Q: How does a minibinder hold on to a surface where greasy side chains lie among charged ones and exposed backbone? The target is a PepSY domain-containing protein from Betaproteobacteria.

Target sequence: MRLHLLTTALLTALFSTSALAHDESPCTQEPENKWQPLSAALRKAEQAGHTVKNAEVHHKCYEIRGRTRDGKRFEMILNPVTLEARKAAQ

Starting binder, 67 residues: SEEAKIAAILAMLRQGSTVRQLYAEYERKNPGSIREVARQFQKDYDEAKRRYDEEVSARTRKPPKAQ

This is the structural model for those sequences.
């Protein structure tokens, strides 16, 4: 009977772990041989009409910053495997 | 050498090259794994960009014209 109470406590600890992953999750767990070239990510940003000012690899994500055609700042966090944007703040 | 790589990036910055053009040329001359090349490029580019921005700022910031 008391074994169920111990399991409940473990589930609570797992929730705390989930909160820690919110801001620093990697975009992929795939190895680099599955990644598209960073130049392809940069080309995607330019084809969208953005001017790239900075590009980094961070937490297995491509992080691209610059300006839109309208001159607004943009930030794009891309999965290096699929080049799909991970809903980054504007 | 790292200084030579920084100088090459700086020269391309002076020519108006985009970050995509800089990275493509850097990767071509310095092949390696994606993460390693991107990390090396970021380091050398950041230093070259810092030097370039200082050059541009110094020319643009010229002392205020006499009134």

A: It has to cover the greasy parts while accommodating their polar neighbors. All structures and binding effects here are computed from a model's assessment of the interface, not measured.

Q: Binder Y23, on helix 2, rests against target L38, S39 and L42. What does Y23->F do?

A: It ranks lower than the start. Phenylalanine keeps only the contact with L38, so the hydroxyl may help seat the ring.

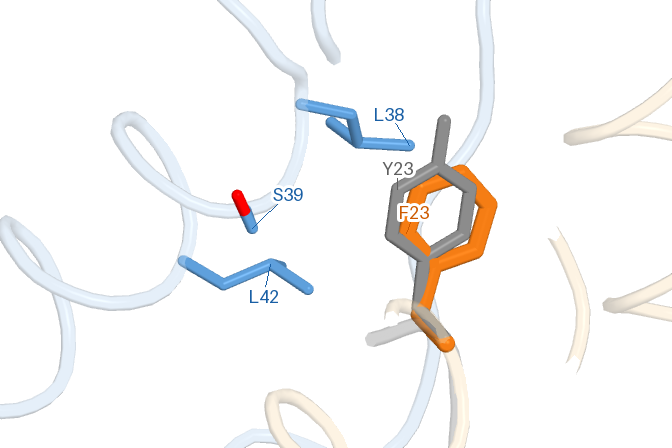
Y23->F beside target L38, S39 and L42, with the old side chain gray, the new one orange and target residues blue. These views use one predicted model apiece and draw its polar contacts as dashes; the description keeps to bonds found in a majority of the models.

Q: Binder A38, on helix 3, touches target V57. What about A38->G?

A: That is predicted to impair binding severely, and the binder has no reliable placement. Glycine removes the contacting methyl group and probably loosens the helix.

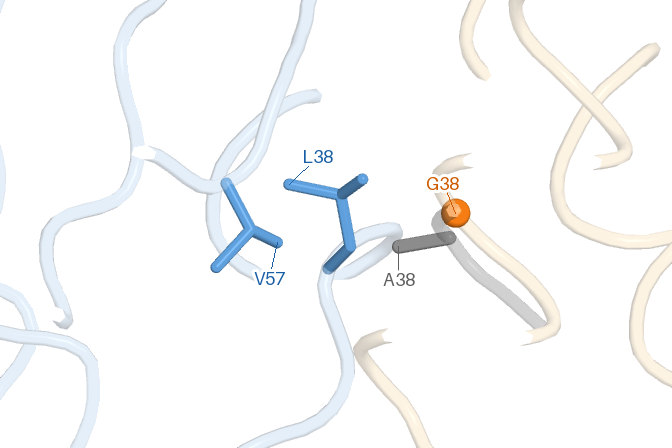
A38->G near target L38 and V57.

Q: Binder R20, on helix 2, lies against target L42, R43 and E46, forming a salt bridge with E46 but sitting near R43's like charge. How does R20->M fare?

A: It ranks lower. Methionine touches L42 and has a backbone hydrogen bond to E46. Relieving the repulsion apparently does not repay the lost salt bridge and packing.

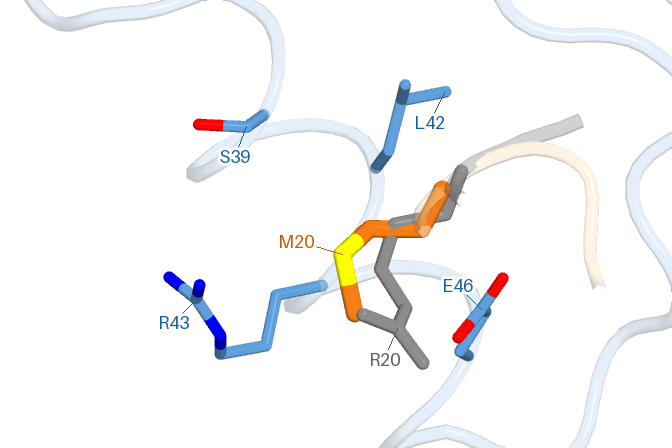
R20->M near target L42, R43 and E46.

Q: Binder Q42, on helix 3, leans on target E56. And Q42->E?

A: A much weaker binder is expected. No dependable complex emerges, plausibly because the new carboxylate repels E56.

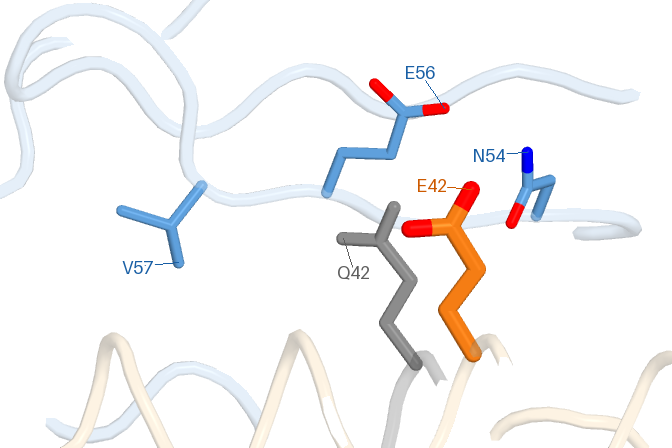
Q42->E near target N54, E56 and V57.

Q: What if Y23->K replaces the binder ring lying on target L38, S39 and L42?

A: It ranks far lower, with no trustworthy pose. A flexible, charged chain is probably a poor cover for two leucines.

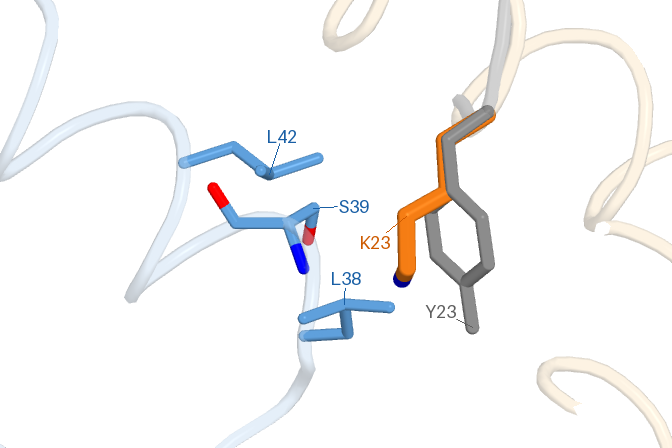
Y23->K, laid onto the earlier pose, with target L38, S39 and L42.

Q: And A38->Y, where the binder's methyl meets target V57?

A: Predicted binding suffers greatly, and the docking becomes uncertain. Tyrosine probably overfills the space. Together with glycine, this suggests a snug fit for a small side chain.

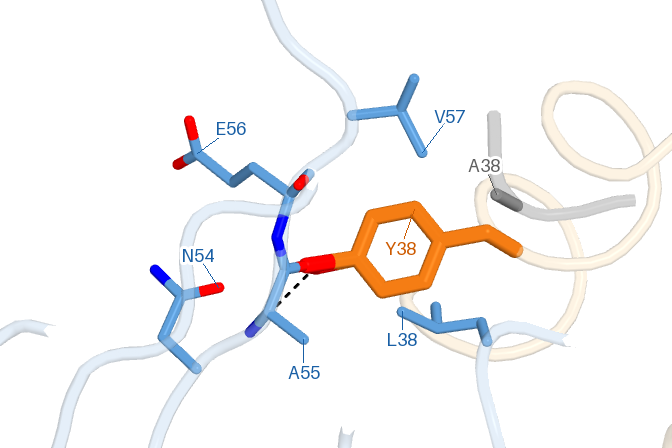
A38->Y near target L38 and N54 through V57.

Q: R20->K keeps the binder's positive charge by target L42, R43 and E46. What happens?

A: It ranks far lower and cannot be placed with confidence. Charge alone seems insufficient, and arginine's broad, flat tip may supply packing that lysine lacks.

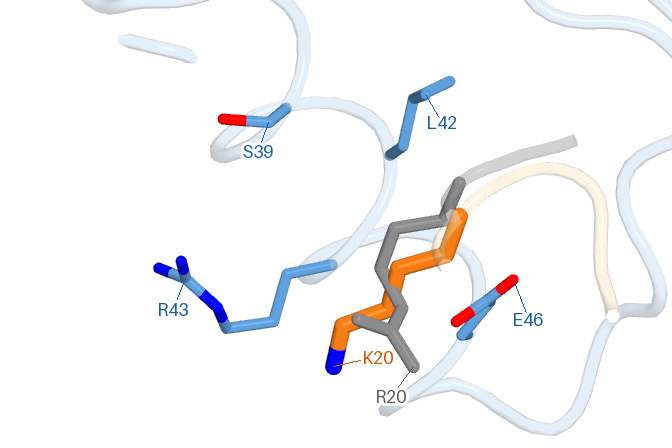
R20->K beside target L42, R43 and E46.

Q: How about R20->W, at that same contact with target L42, R43 and E46?

A: It is predicted to improve binding greatly and replaces the start as the working design. Tryptophan covers all three and hydrogen-bonds to E46, including through the backbone, while binder V19 gains its own backbone bond to E46. The likely advantage is a broad surface that does not repel R43.

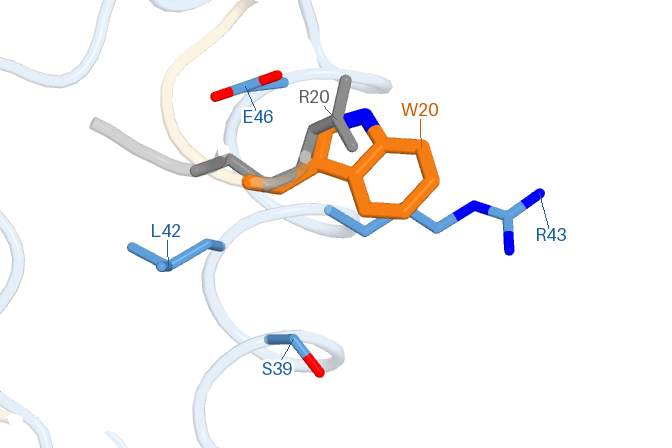
R20->W beside target L42, R43 and E46.

Q: Binder I34, on helix 3, nestles against target W35 and Y62, with a backbone hydrogen bond to E32. What does I34->F do?

A: It ranks far below the working design, with no convincing bound arrangement. The rigid ring may not fit where branched isoleucine does.

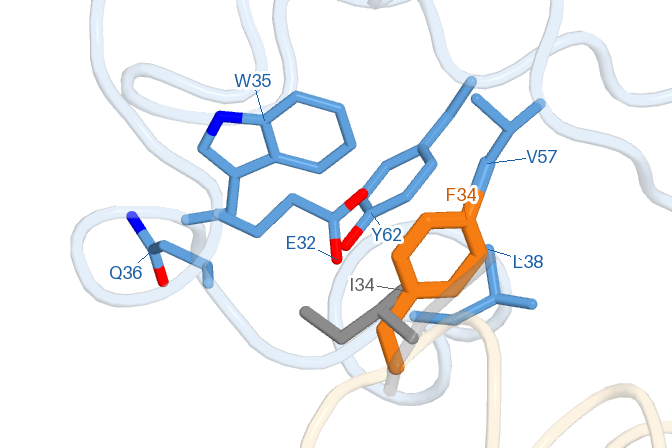
I34->F near target E32, W35 and Y62.

Q: Next door, binder R35 touches target V57 and has a backbone hydrogen bond to E32. And R35->I?

A: It is expected to be a weaker binder. Isoleucine lies against target E32 and W35 instead. Binder T18 gains packing on target E46 and binder E27 a hydrogen bond to target S39, but binder Q42 loses its contacts with target K53 and N54. The binder may shift at helix 3's expense.

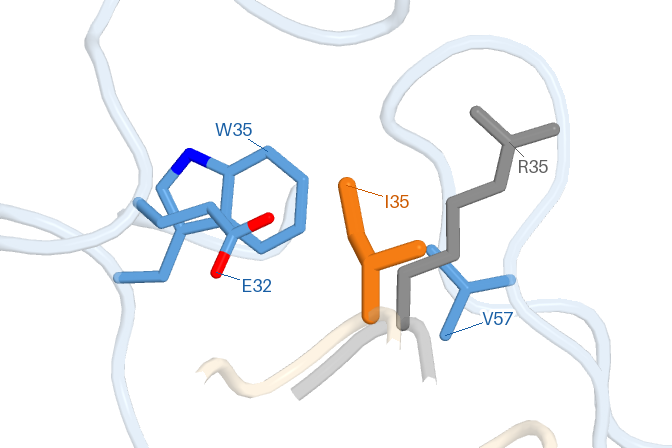
R35->I near target E32, W35 and V57.

Q: With W20 present, binder Y23 still touches target L38, S39 and L42. How does Y23->F fare here?

A: It ranks far lower. All three contacts persist, and binder Q42 adds a hydrogen bond to target N54, so the contacts do not explain the drop.

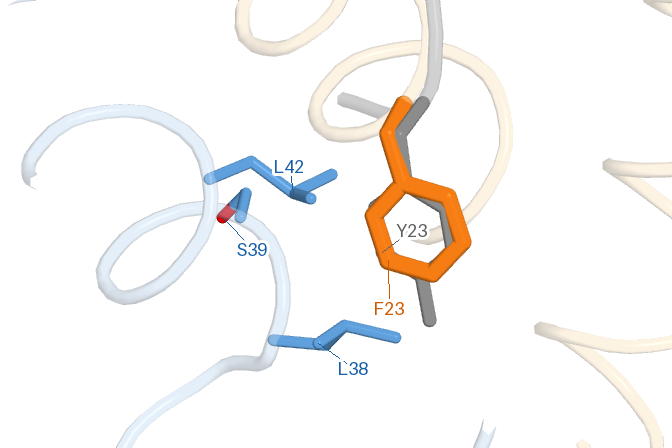
Y23->F with target L38, S39 and L42.

Q: And Y23->H, on that patch of target L38, S39 and L42?

A: This trial ranks higher, so the working design now carries W20 and H23. Histidine touches both leucines, and binder E27 gains hydrogen bonds to the side chain and backbone of S39. Given phenylalanine and lysine, the position seems to prefer a ring with a polar group.

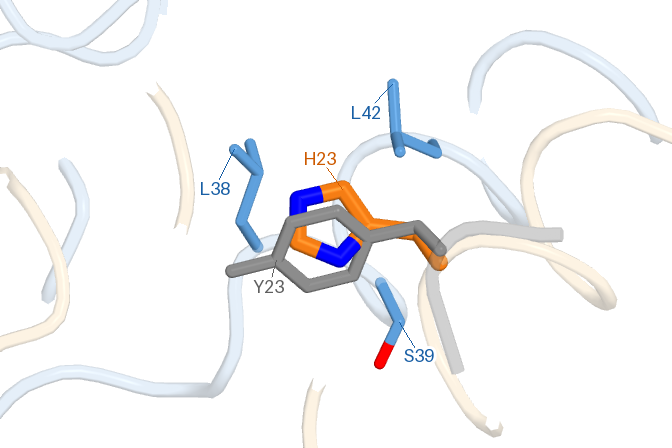
Y23->H with target L38, S39 and L42.

Q: What does E27->R do to the binder's helix 2 residue that bonds to target S39?

A: The ranking is about the same, and E27 stays. Arginine finds no lasting partner, binder H23 picks up S39, and binder I34 loses its packing against target E32. The E27 hydrogen bonds appear dispensable.

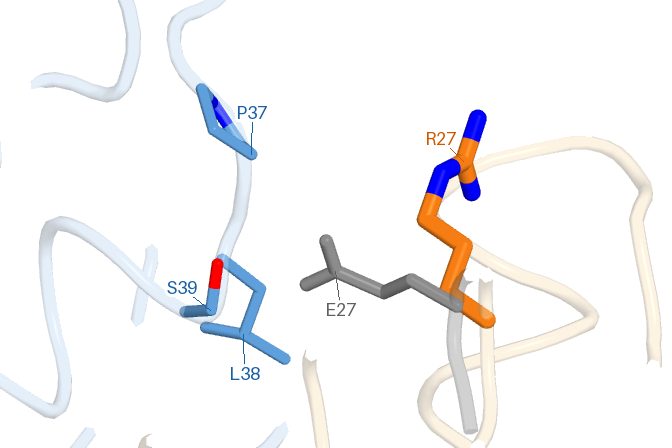
E27->R near target P37, L38 and S39.

Q: Binder K65 sits in a loop without a consistent target contact. What about K65->P?

A: Predicted binding is essentially unchanged, and the swap is not kept. Proline makes no lasting contact either, as suits a position outside the interface.

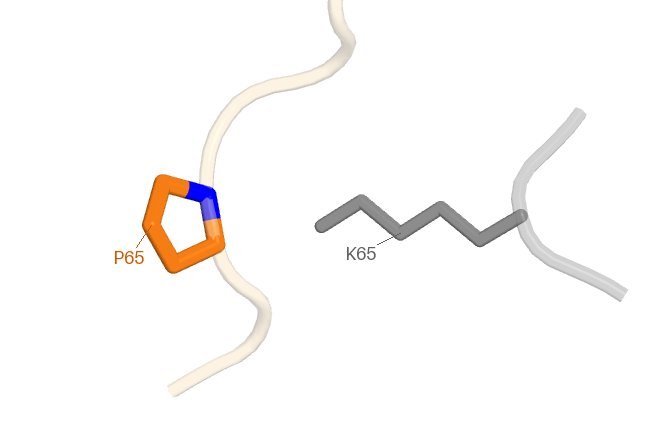
K65->P, with the old binder laid onto the new pose and no target residue close enough to draw.

Q: And E27->N, replacing the binder glutamate bonded to target S39?

A: It ranks about level, leaving the working design as it is. Asparagine also lets go of S39, so those bonds are unlikely to explain histidine's advantage.

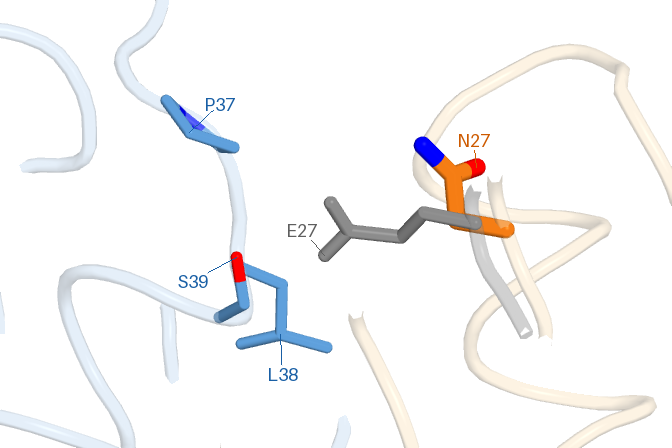
E27->N near target P37, L38 and S39.

Q: Binder W20 covers target L42, R43 and E46, with a backbone hydrogen bond to E46. What follows from W20->L?

A: A far weaker binder is expected. Leucine touches all three plus target S39, but two hydrogen bonds involving backbone vanish: binder V19 to target E46, and binder Q42 to target K53. The large ring may set the register for both helices.

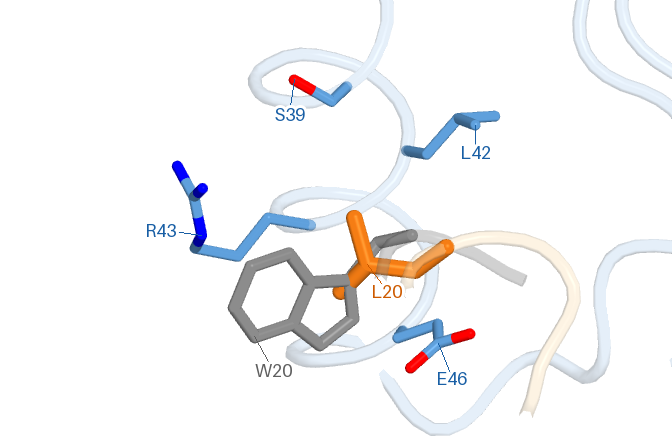
W20->L beside target S39, L42, R43 and E46.

Q: Binder Q42 now rests on target N54 and hydrogen-bonds to the backbone of K53 and A55. What about Q42->S?

A: It is predicted to impair binding. Serine only grazes N54 and is probably too short to reach the strand's backbone.

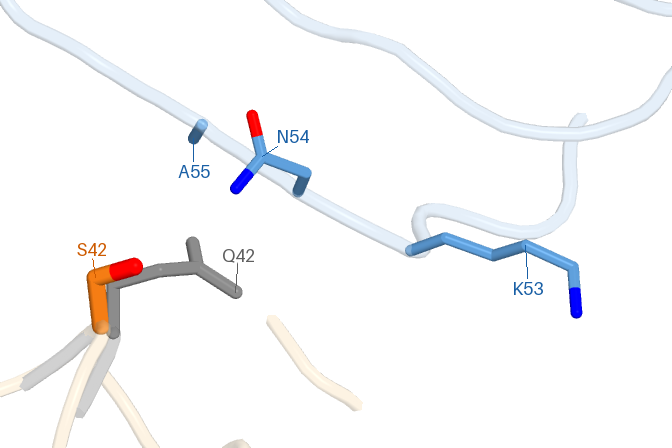
Q42->S near target K53, N54 and A55.

Q: Which design ranks highest overall?

A: The one with R20->W + Y23->H, which ranks far above the start and has a confidently predicted interface.

Its sequence: SEEAKIAAILAMLRQGSTVWQLHAEYERKNPGSIREVARQFQKDYDEAKRRYDEEVSARTRKPPKAQ

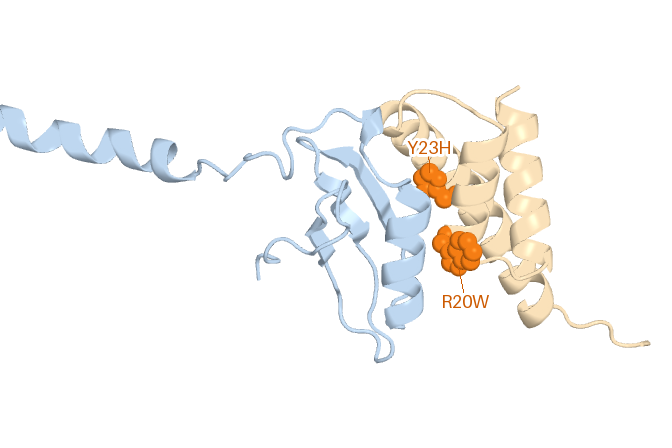
The whole complex, with the target pale blue, the binder pale orange and the side chains from R20->W + Y23->H as orange spheres.

Q: What does this target want from a binder?

A: On binder helix 2, the predictions favor a broad, uncharged ring at position 20, with tryptophan covering target L42, R43 and E46 while binder T18 and V19 hydrogen-bond to E46. At 23 they favor a polar ring over target L38 and L42, with histidine ahead of tyrosine when W20 is present.

On helix 3, they favor isoleucine at 34 against target W35 and Y62, arginine at 35 by target E32 and V57, a small alanine at 38, and a neutral glutamine at 42 that reaches the backbone of target K53 and A55. Binder positions 27 and 65 tolerate the swaps tried.

They argue against lysine, methionine or leucine at 20, phenylalanine or lysine at 23, bulky rings at 34 or 38, isoleucine at 35, glycine at 38, and a short or acidic side chain at 42.